A binder for this site on FliW, a flagellar assembly factor from Peribacillus, must satisfy several kinds of chemistry at once. The target presents greasy side chains that shed water readily, a strand edge whose backbone needs hydrogen-bond partners, and charged groups that are costly to bury unpaired. The structures below are computed, as is every rise or fall in binding, and no experiment has checked them.

Target sequence: MLIQTKYHDQVEIKEQAILQFQDGIPGFLDEKEFVLLSLAEELHVLQSIKTKEVAFIIINPFISFKDYDLTLDENTIEQLKIEKSEQVQVFTIMSVKHPFNKSTINLAAPVVINVTHKKGKQVILQKTDYSIRTPLPELVLGKKG

Starting minibinder: FSAYRITLDGYLEALEKFLEALRRELERLVREGGDEEEYMDTYAAYMATLALYRIIRRRWFGQ

Folding the sequences together gives this model.
């Protein structure tokens, strides 16, 4: 199927690539279907299927934050149908700034995806000191497209 | 699971298991004559996962 995207214009995607976000994403509760698109080696876009302008630039937090430590609760595990660790991928939403070195990522609310069952959720972590505006490390800045 | 904690080491182990699962699926598709589209999708997932795994390994373990 063909979709309109914020950063890749028109893209053909397969139905099996569609990720179900049963509860949407905070601030976008009506957006329930997304696809992952590659933007650069370390950057991806979580793109709404139906709304071109609803798109989130995301990065795997373990590329930049060695000690990142999160716990998924039972409700999230059940909602995403997580059965095995290899089903789980973790991303964090980037707030892109100009200049790029002022960009931040939201470590307090990662996006968790079951790649087998094609289900995702933005999980608001409880009892954490993580910031919604964590500065990017210098190492990521050297590779940015 | 009643709770699932994710850290760097556990995440890398999960990626290793996922890569092995994808490799087995690629072998199955060849053996059973799976369609080309399914093979290409699985291969793309394998390569993307391997690239991520190598980036994380190089970043923190120098390899």
């Amino acid at each position: 199927m063909l979709i309109q995207t914020k950063y890749h214009d028109q893209v053909e995607i397969k139905e099996q690539a569609i990720l179900q976000f049963q509860d949407g994403i905070p601030g976008f509760l009506d957006e329930k279907e997304f696809v992952l698109l590659s933007l650069a080696e370390e950057l991806h876009v979580l793109q709404s299927i139906k709304t071109k302008e609803v798109a989130f630039i995301i990065i795997n937090p373990f590329i930049s934050f060695k000690d990142y430590d999160l716990t998924l609760d039972e409700n999230t595990i059940e909602q995403l149908k997580i059965e095995k660790s290899e089903q789980v991928q973790v991303f964090t939403i980037m707030s892109v700034k100009h200049p790029f070195n002022k960009s931040t990522i939201n470590l307090a609310a990662p996006v968790v995806i079951n790649v087998t069952h094609k289900k995702g959720k933005q999980v608001i972590l409880q009892k954490t000191d993580y910031s919604i505006r964590t500065p990017l490390p210098e190492l990521v800045l050297g590779k940015k497209g | 699971f009643s709770a699932y904690r994710i850290t760097l080491d556990g995440y890398l182990e999960a990626l290793e298991k996922f890569l092995e699962a994808l490799r087995r699926e690629l072998e199955r598709l060849v053996r059973e004559g799976g369609d080309e589209e399914e093979y290409m999708d699985t291969y793309a997932a394998y390569m993307a996962t391997l690239a991520l795994y190598r980036i994380i390994r190089r970043r923190w373990f120098g390899q």

The binder opens with a short strand, whose Y4 and I6 pair through their backbones with target L72 and L70. Two helices follow. Y11 in the first and L52, I55, I56 and W60 in the second gather around target N60, F62 and I63. Each step makes replacements in the binder and is compared with the working design, the best one so far.

Step 1. In the event of E37D and R59Y, both in the second helix, affinity for the target will probably fall sharply. The shorter aspartate loses the salt bridge to target K14. Tyrosine lies against target I63, V140 and K143, but gives up arginine's salt bridge to target E42 and its hydrogen bond to the I63 backbone. Either replacement could be responsible, and neither is kept.

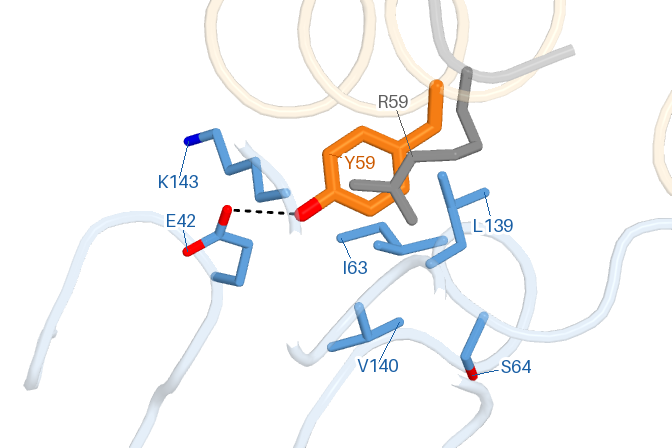
R59Y near target E42, I63, V140 and K143, with the old side chain gray, the new one orange and target residues blue. Dashes in these pictures mark polar contacts in a single prediction; a bond that most other predictions lack is treated as absent in the text.

Step 2. The predicted verdict on S2G, A3N, F18V and I56V is reduced binding. In the opening loop, N3 gains contact with target T71, but G2 loses a backbone hydrogen bond to target E74. In the helices, V18 no longer reaches target V115, and V56 only grazes target F62 and I63. Smaller side chains plausibly loosen the fit, and the set is dropped.

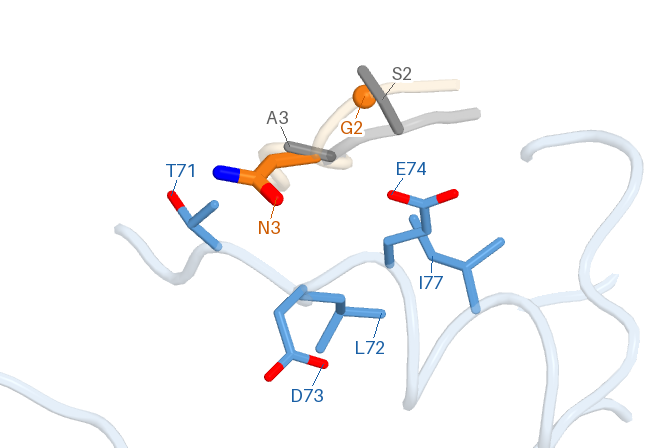
A3N and S2G beside target T71, E74 and I77.

Step 3. With F1L and L15Q, the modelled association with the target seems to improve. The terminal leucine trades phenylalanine's contacts with target I77, I82 and E83 for a backbone hydrogen bond to target E74. In the first helix, L15 had no lasting contact, whereas glutamine's amide hydrogen-bonds to target Q89 and the V88 backbone. These polar partners may explain the gain, though the replacements are not separated. Both enter the working design.

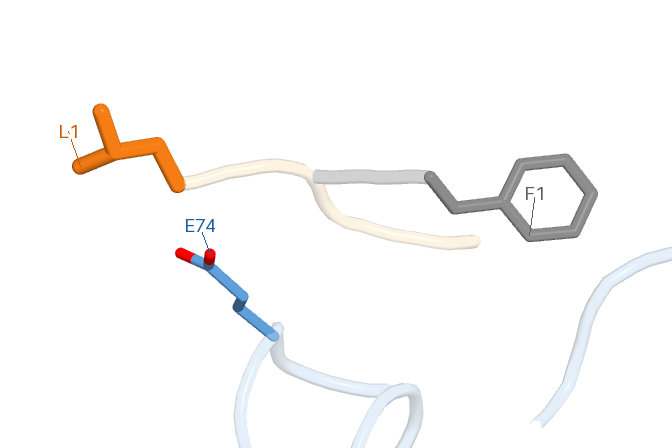
F1L beside target E74, with the old binder laid onto the new pose.

Step 4. Computed for S2P, Y11F, F18R and R59Q: essentially unaltered binding. Proline preserves the backbone bond to target E74. F11 lacks the hydroxyl that bonded to target N60 and Q89, but its ring still rests on them and on F62, and adds V90. R18 keeps target E86 and loses V115, while Q59 exchanges a bond to the target's I63 backbone for contact with L139. Gains and losses may cancel, and the working design stands.

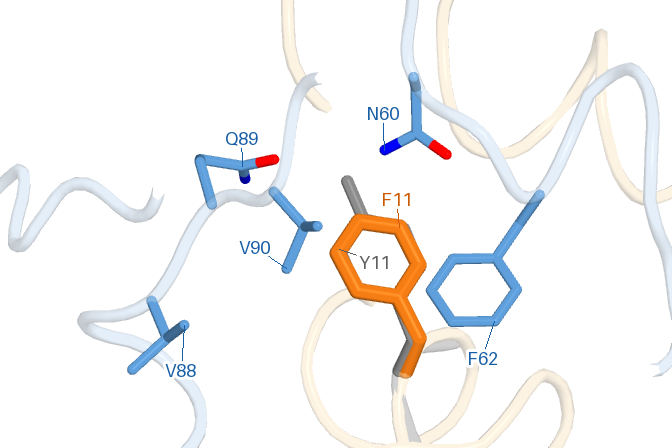
Y11F among target N60, F62, Q89 and V90.

Step 5. In the event of T7V, Y11W, Q15S and I56V, predicted affinity drops steeply. The variant has no reliable placement on the target, so its contacts are unknown. Tryptophan might crowd the space by target N60 and F62, and serine may be too short to reach target Q89. None of these replacements is adopted.

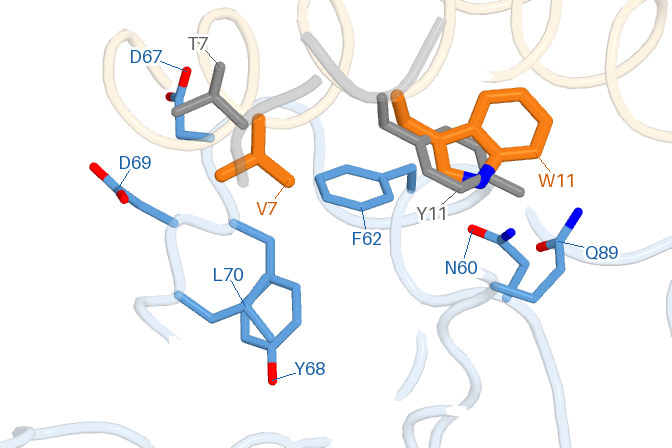
Y11W and T7V near target N60, F62, D69 and Q89, with the variant laid onto the earlier pose.

Step 6. The computed verdict on R5L, I6K, T7M and Y11H is greatly reduced binding. Again the model finds no convincing pose. Leucine cannot reproduce R5's salt bridge to target D69, and lysine brings a charge to where I6 sat among target F62, L70 and L72. Burying that charge is a likely cost, and the set is discarded.

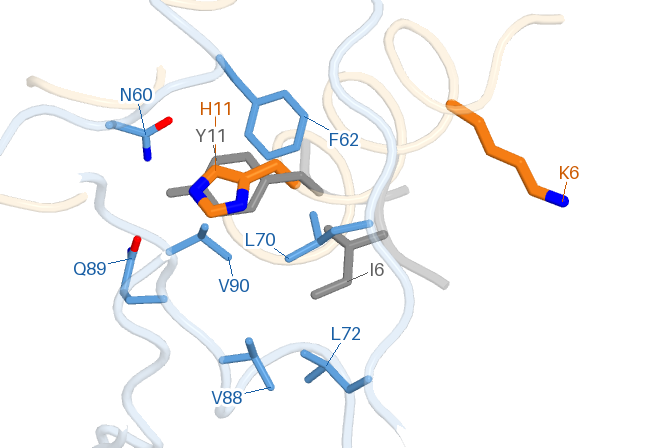
I6K and Y11H near target N60, F62, L70 and L72, with the variant laid onto the earlier pose.

Step 7. With I6A and I56F, the predicted association deteriorates badly. A6 retains the backbone bond to target L70 but loses F62 and L72, so strand pairing survives with less hydrophobic packing. F56 adds contact with target N60, while binder Y11 loses target Q89, perhaps because the larger ring shifts the fit. Neither replacement is retained.

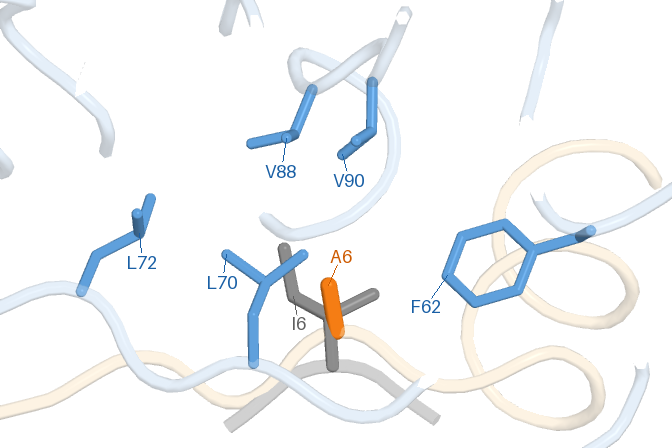
I6A facing target F62, L70 and L72.

Step 8. Computed for A3N, Y11F, F18R and E36F: tighter binding. N3 settles against target T71, and F11 keeps the ring contacts with target N60, F62 and Q89 without tyrosine's hydrogen bonds. R18 touches target E86 and V115, as phenylalanine did, and brings positive charge near that glutamate. Position 36, in the second helix, has no lasting target contact before or after. The other three replacements all appeared in sets that brought no gain, so credit cannot be assigned. All four join the working design.

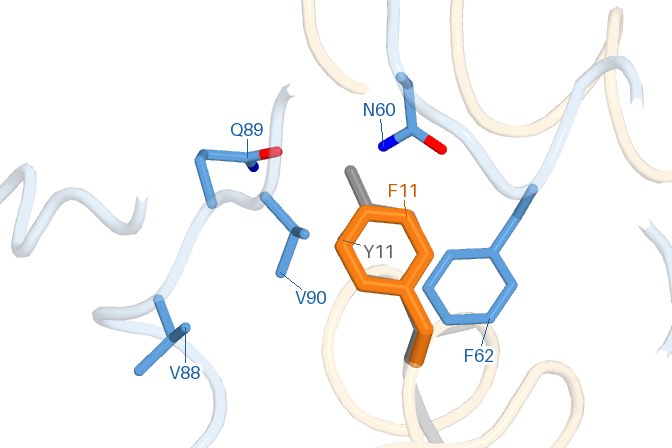
Y11F beside target N60, F62, V88 and Q89.

Step 9. In the event of F11H and Q15K, affinity is expected to decrease greatly. Histidine hydrogen-bonds to target N60 and still touches F62, but loses Q89. Lysine gives up glutamine's bond to target Q89, and binder R18 slips off target E86. The first helix appears to lose much of its grip, and the pair is dropped.

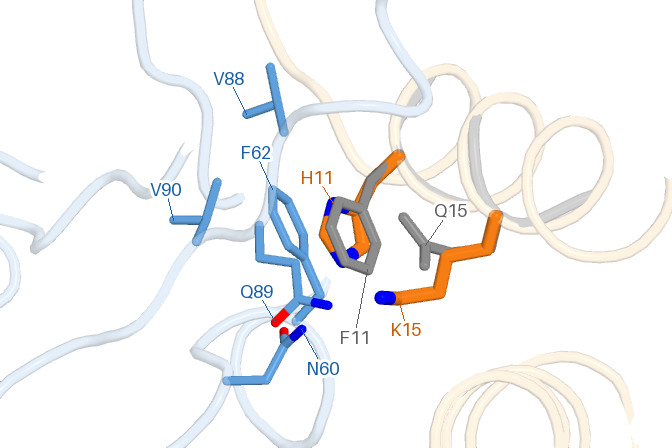
F11H and Q15K near target N60, F62 and Q89.

Step 10. The predicted verdict on S2P and E20A is little change in binding. Serine and proline alike now only brush target E74 and I77, and position 20 in the first helix has no regular target partner. There seems to be little to gain or lose here, and the working design stays.

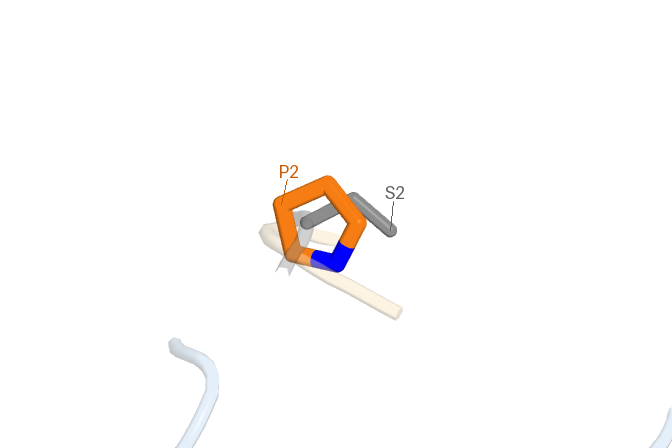
S2P, with no target residue close enough to draw.

Step 11. With T7I, I55R, R59W and W60E, the modelled association weakens severely. No trustworthy pose emerges. W60 had hydrogen-bonded to the target's F62 backbone and spread across I63 through K66, and glutamate offers neither its broad ring nor its hydrogen-bond donor. That loss is one plausible cause among several, and the set is left behind.

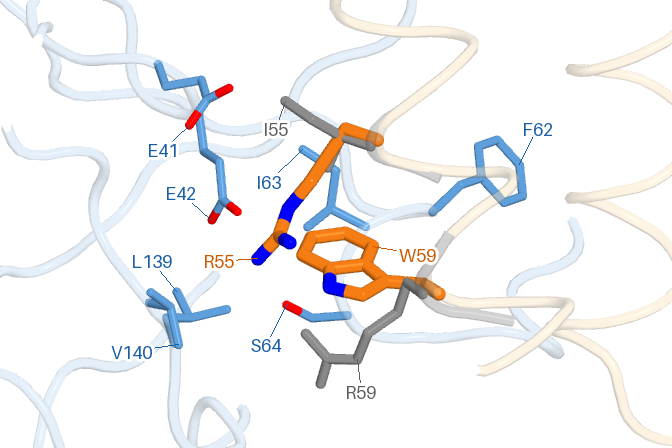
R59W and I55R near target E41, E42, I63 and L139, with the variant laid onto the earlier pose.

Step 12. Computed for I55V and I56V: weaker binding. Each side chain loses just one carbon. V55 still meets target E41, E42 and I63, and V56 still meets target F62 and I63, but binder L52 loses its contact with I63. Packing around that target residue is probably thinner, and both isoleucines stay.

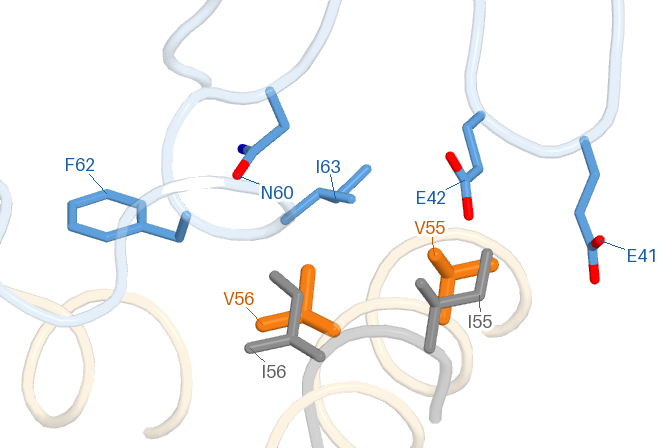
I55V and I56V against target E41, E42, F62 and I63.

Step 13. In the event of I6N, R18Q, L52F and R59L, affinity will probably fall a long way. The model cannot place this variant dependably. Asparagine puts a polar amide into I6's greasy niche, and phenylalanine may be too bulky where L52 met target N60 and I63. The set is not carried forward.

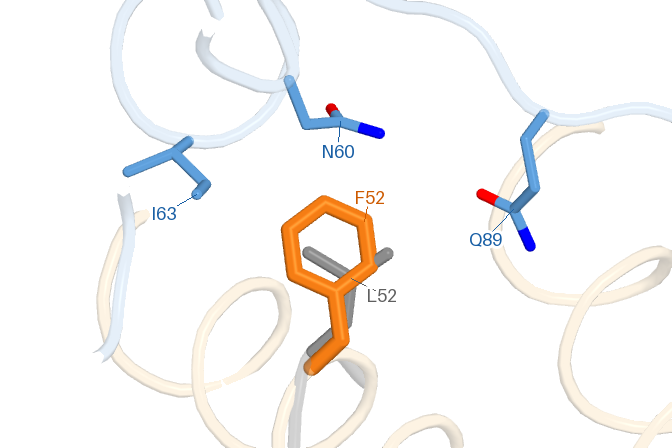
L52F near target N60, I63 and Q89, with the variant laid onto the earlier pose.

Step 14. The computed verdict on S2P and V30I is roughly unchanged binding. Position 2 again only skims target E74 and I77, and position 30 in the first helix has no persistent target contact with either side chain. Both seem peripheral, and the working design is unchanged.

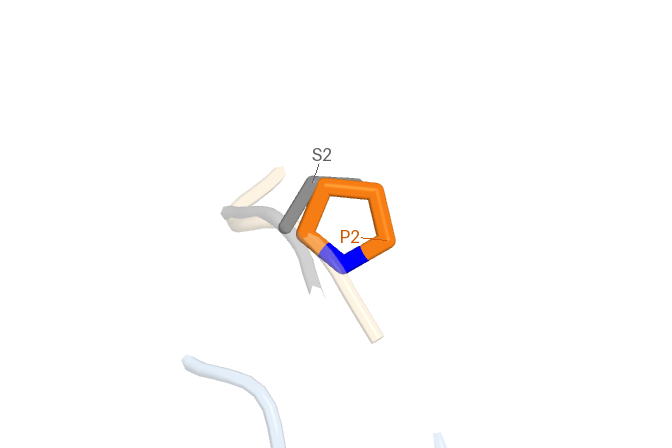
S2P, shown alone because no target residue is near enough.

Step 15. With L1V and Y4A, the predicted association seems to hold. A4 keeps the backbone bond to target L72 and touches I77, but sheds the ring's packing against L72, I82, S85 and V88. V1 adds target I77 and E78, and binder N3 gains a bond to the target's E74 backbone. These may compensate, or the ring may matter less than its contacts suggest. Neither replacement is taken up.

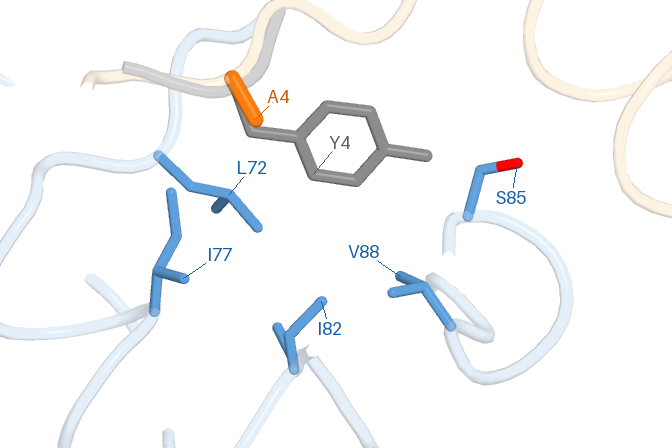
Y4A near target L72, I77, I82, S85 and V88.

Step 16. Computed for Q15I and I55F: much weaker binding. Isoleucine cannot make glutamine's hydrogen bond to target Q89 and finds no lasting contact, while F55 keeps target I63 but loses E41 and E42. Binder S2 regains its backbone bond to target E74, apparently too little to compensate. The pair is dropped.

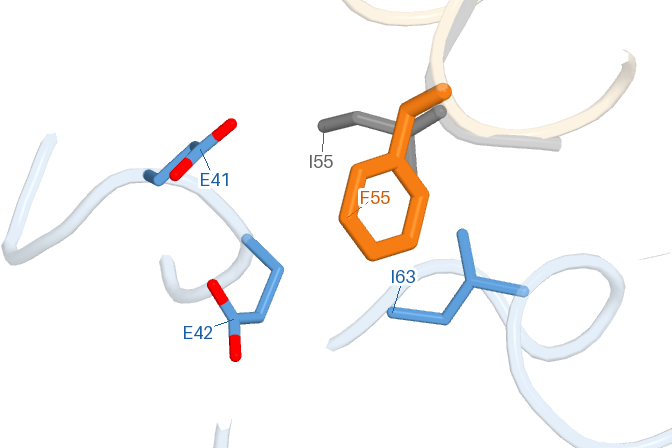
I55F beside target E41, E42 and I63.

The best design overall comes from step 8 and carries F1L, A3N, Y11F, L15Q, F18R and E36F. It is predicted to bind far better than the starting design, and its interface is modelled with confidence.

Final design: LSNYRITLDGFLEAQEKRLEALRRELERLVREGGDFEEYMDTYAAYMATLALYRIIRRRWFGQ

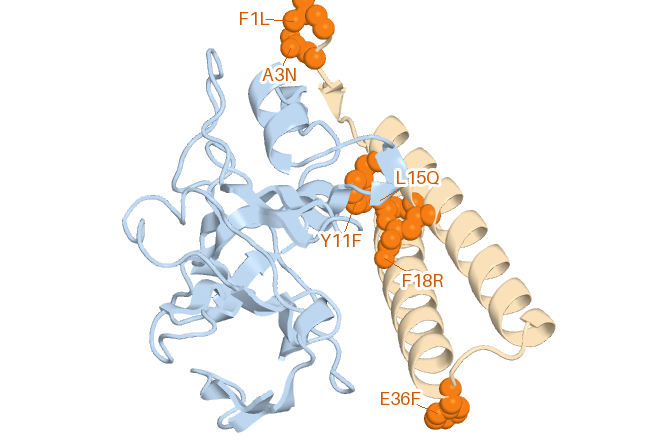
The final complex, with the target pale blue, the binder pale orange and side chains that differ from the start as orange spheres.

The predictions favor a binder that pairs its strand with target L70 and L72 and covers target F62 and I63 with well-fitted hydrophobic side chains. That means isoleucine at binder positions 6, 55 and 56, leucine at 52, tryptophan at 60, and phenylalanine or tyrosine at 11. Around this core, they favor glutamine at 15 for target Q89, and designs that keep R5 opposite target D69 and E37 opposite target K14. Positions 2, 20 and 30 appear tolerant, as does the side chain at 4 when L1V accompanies it.

Because the replacements come in groups, the cautions are inferences. The predictions argue against small or polar residues at 6, histidine or tryptophan at 11, losing the amide at 15, shrinking or enlarging 55 and 56, and introducing charge at 55 or 60.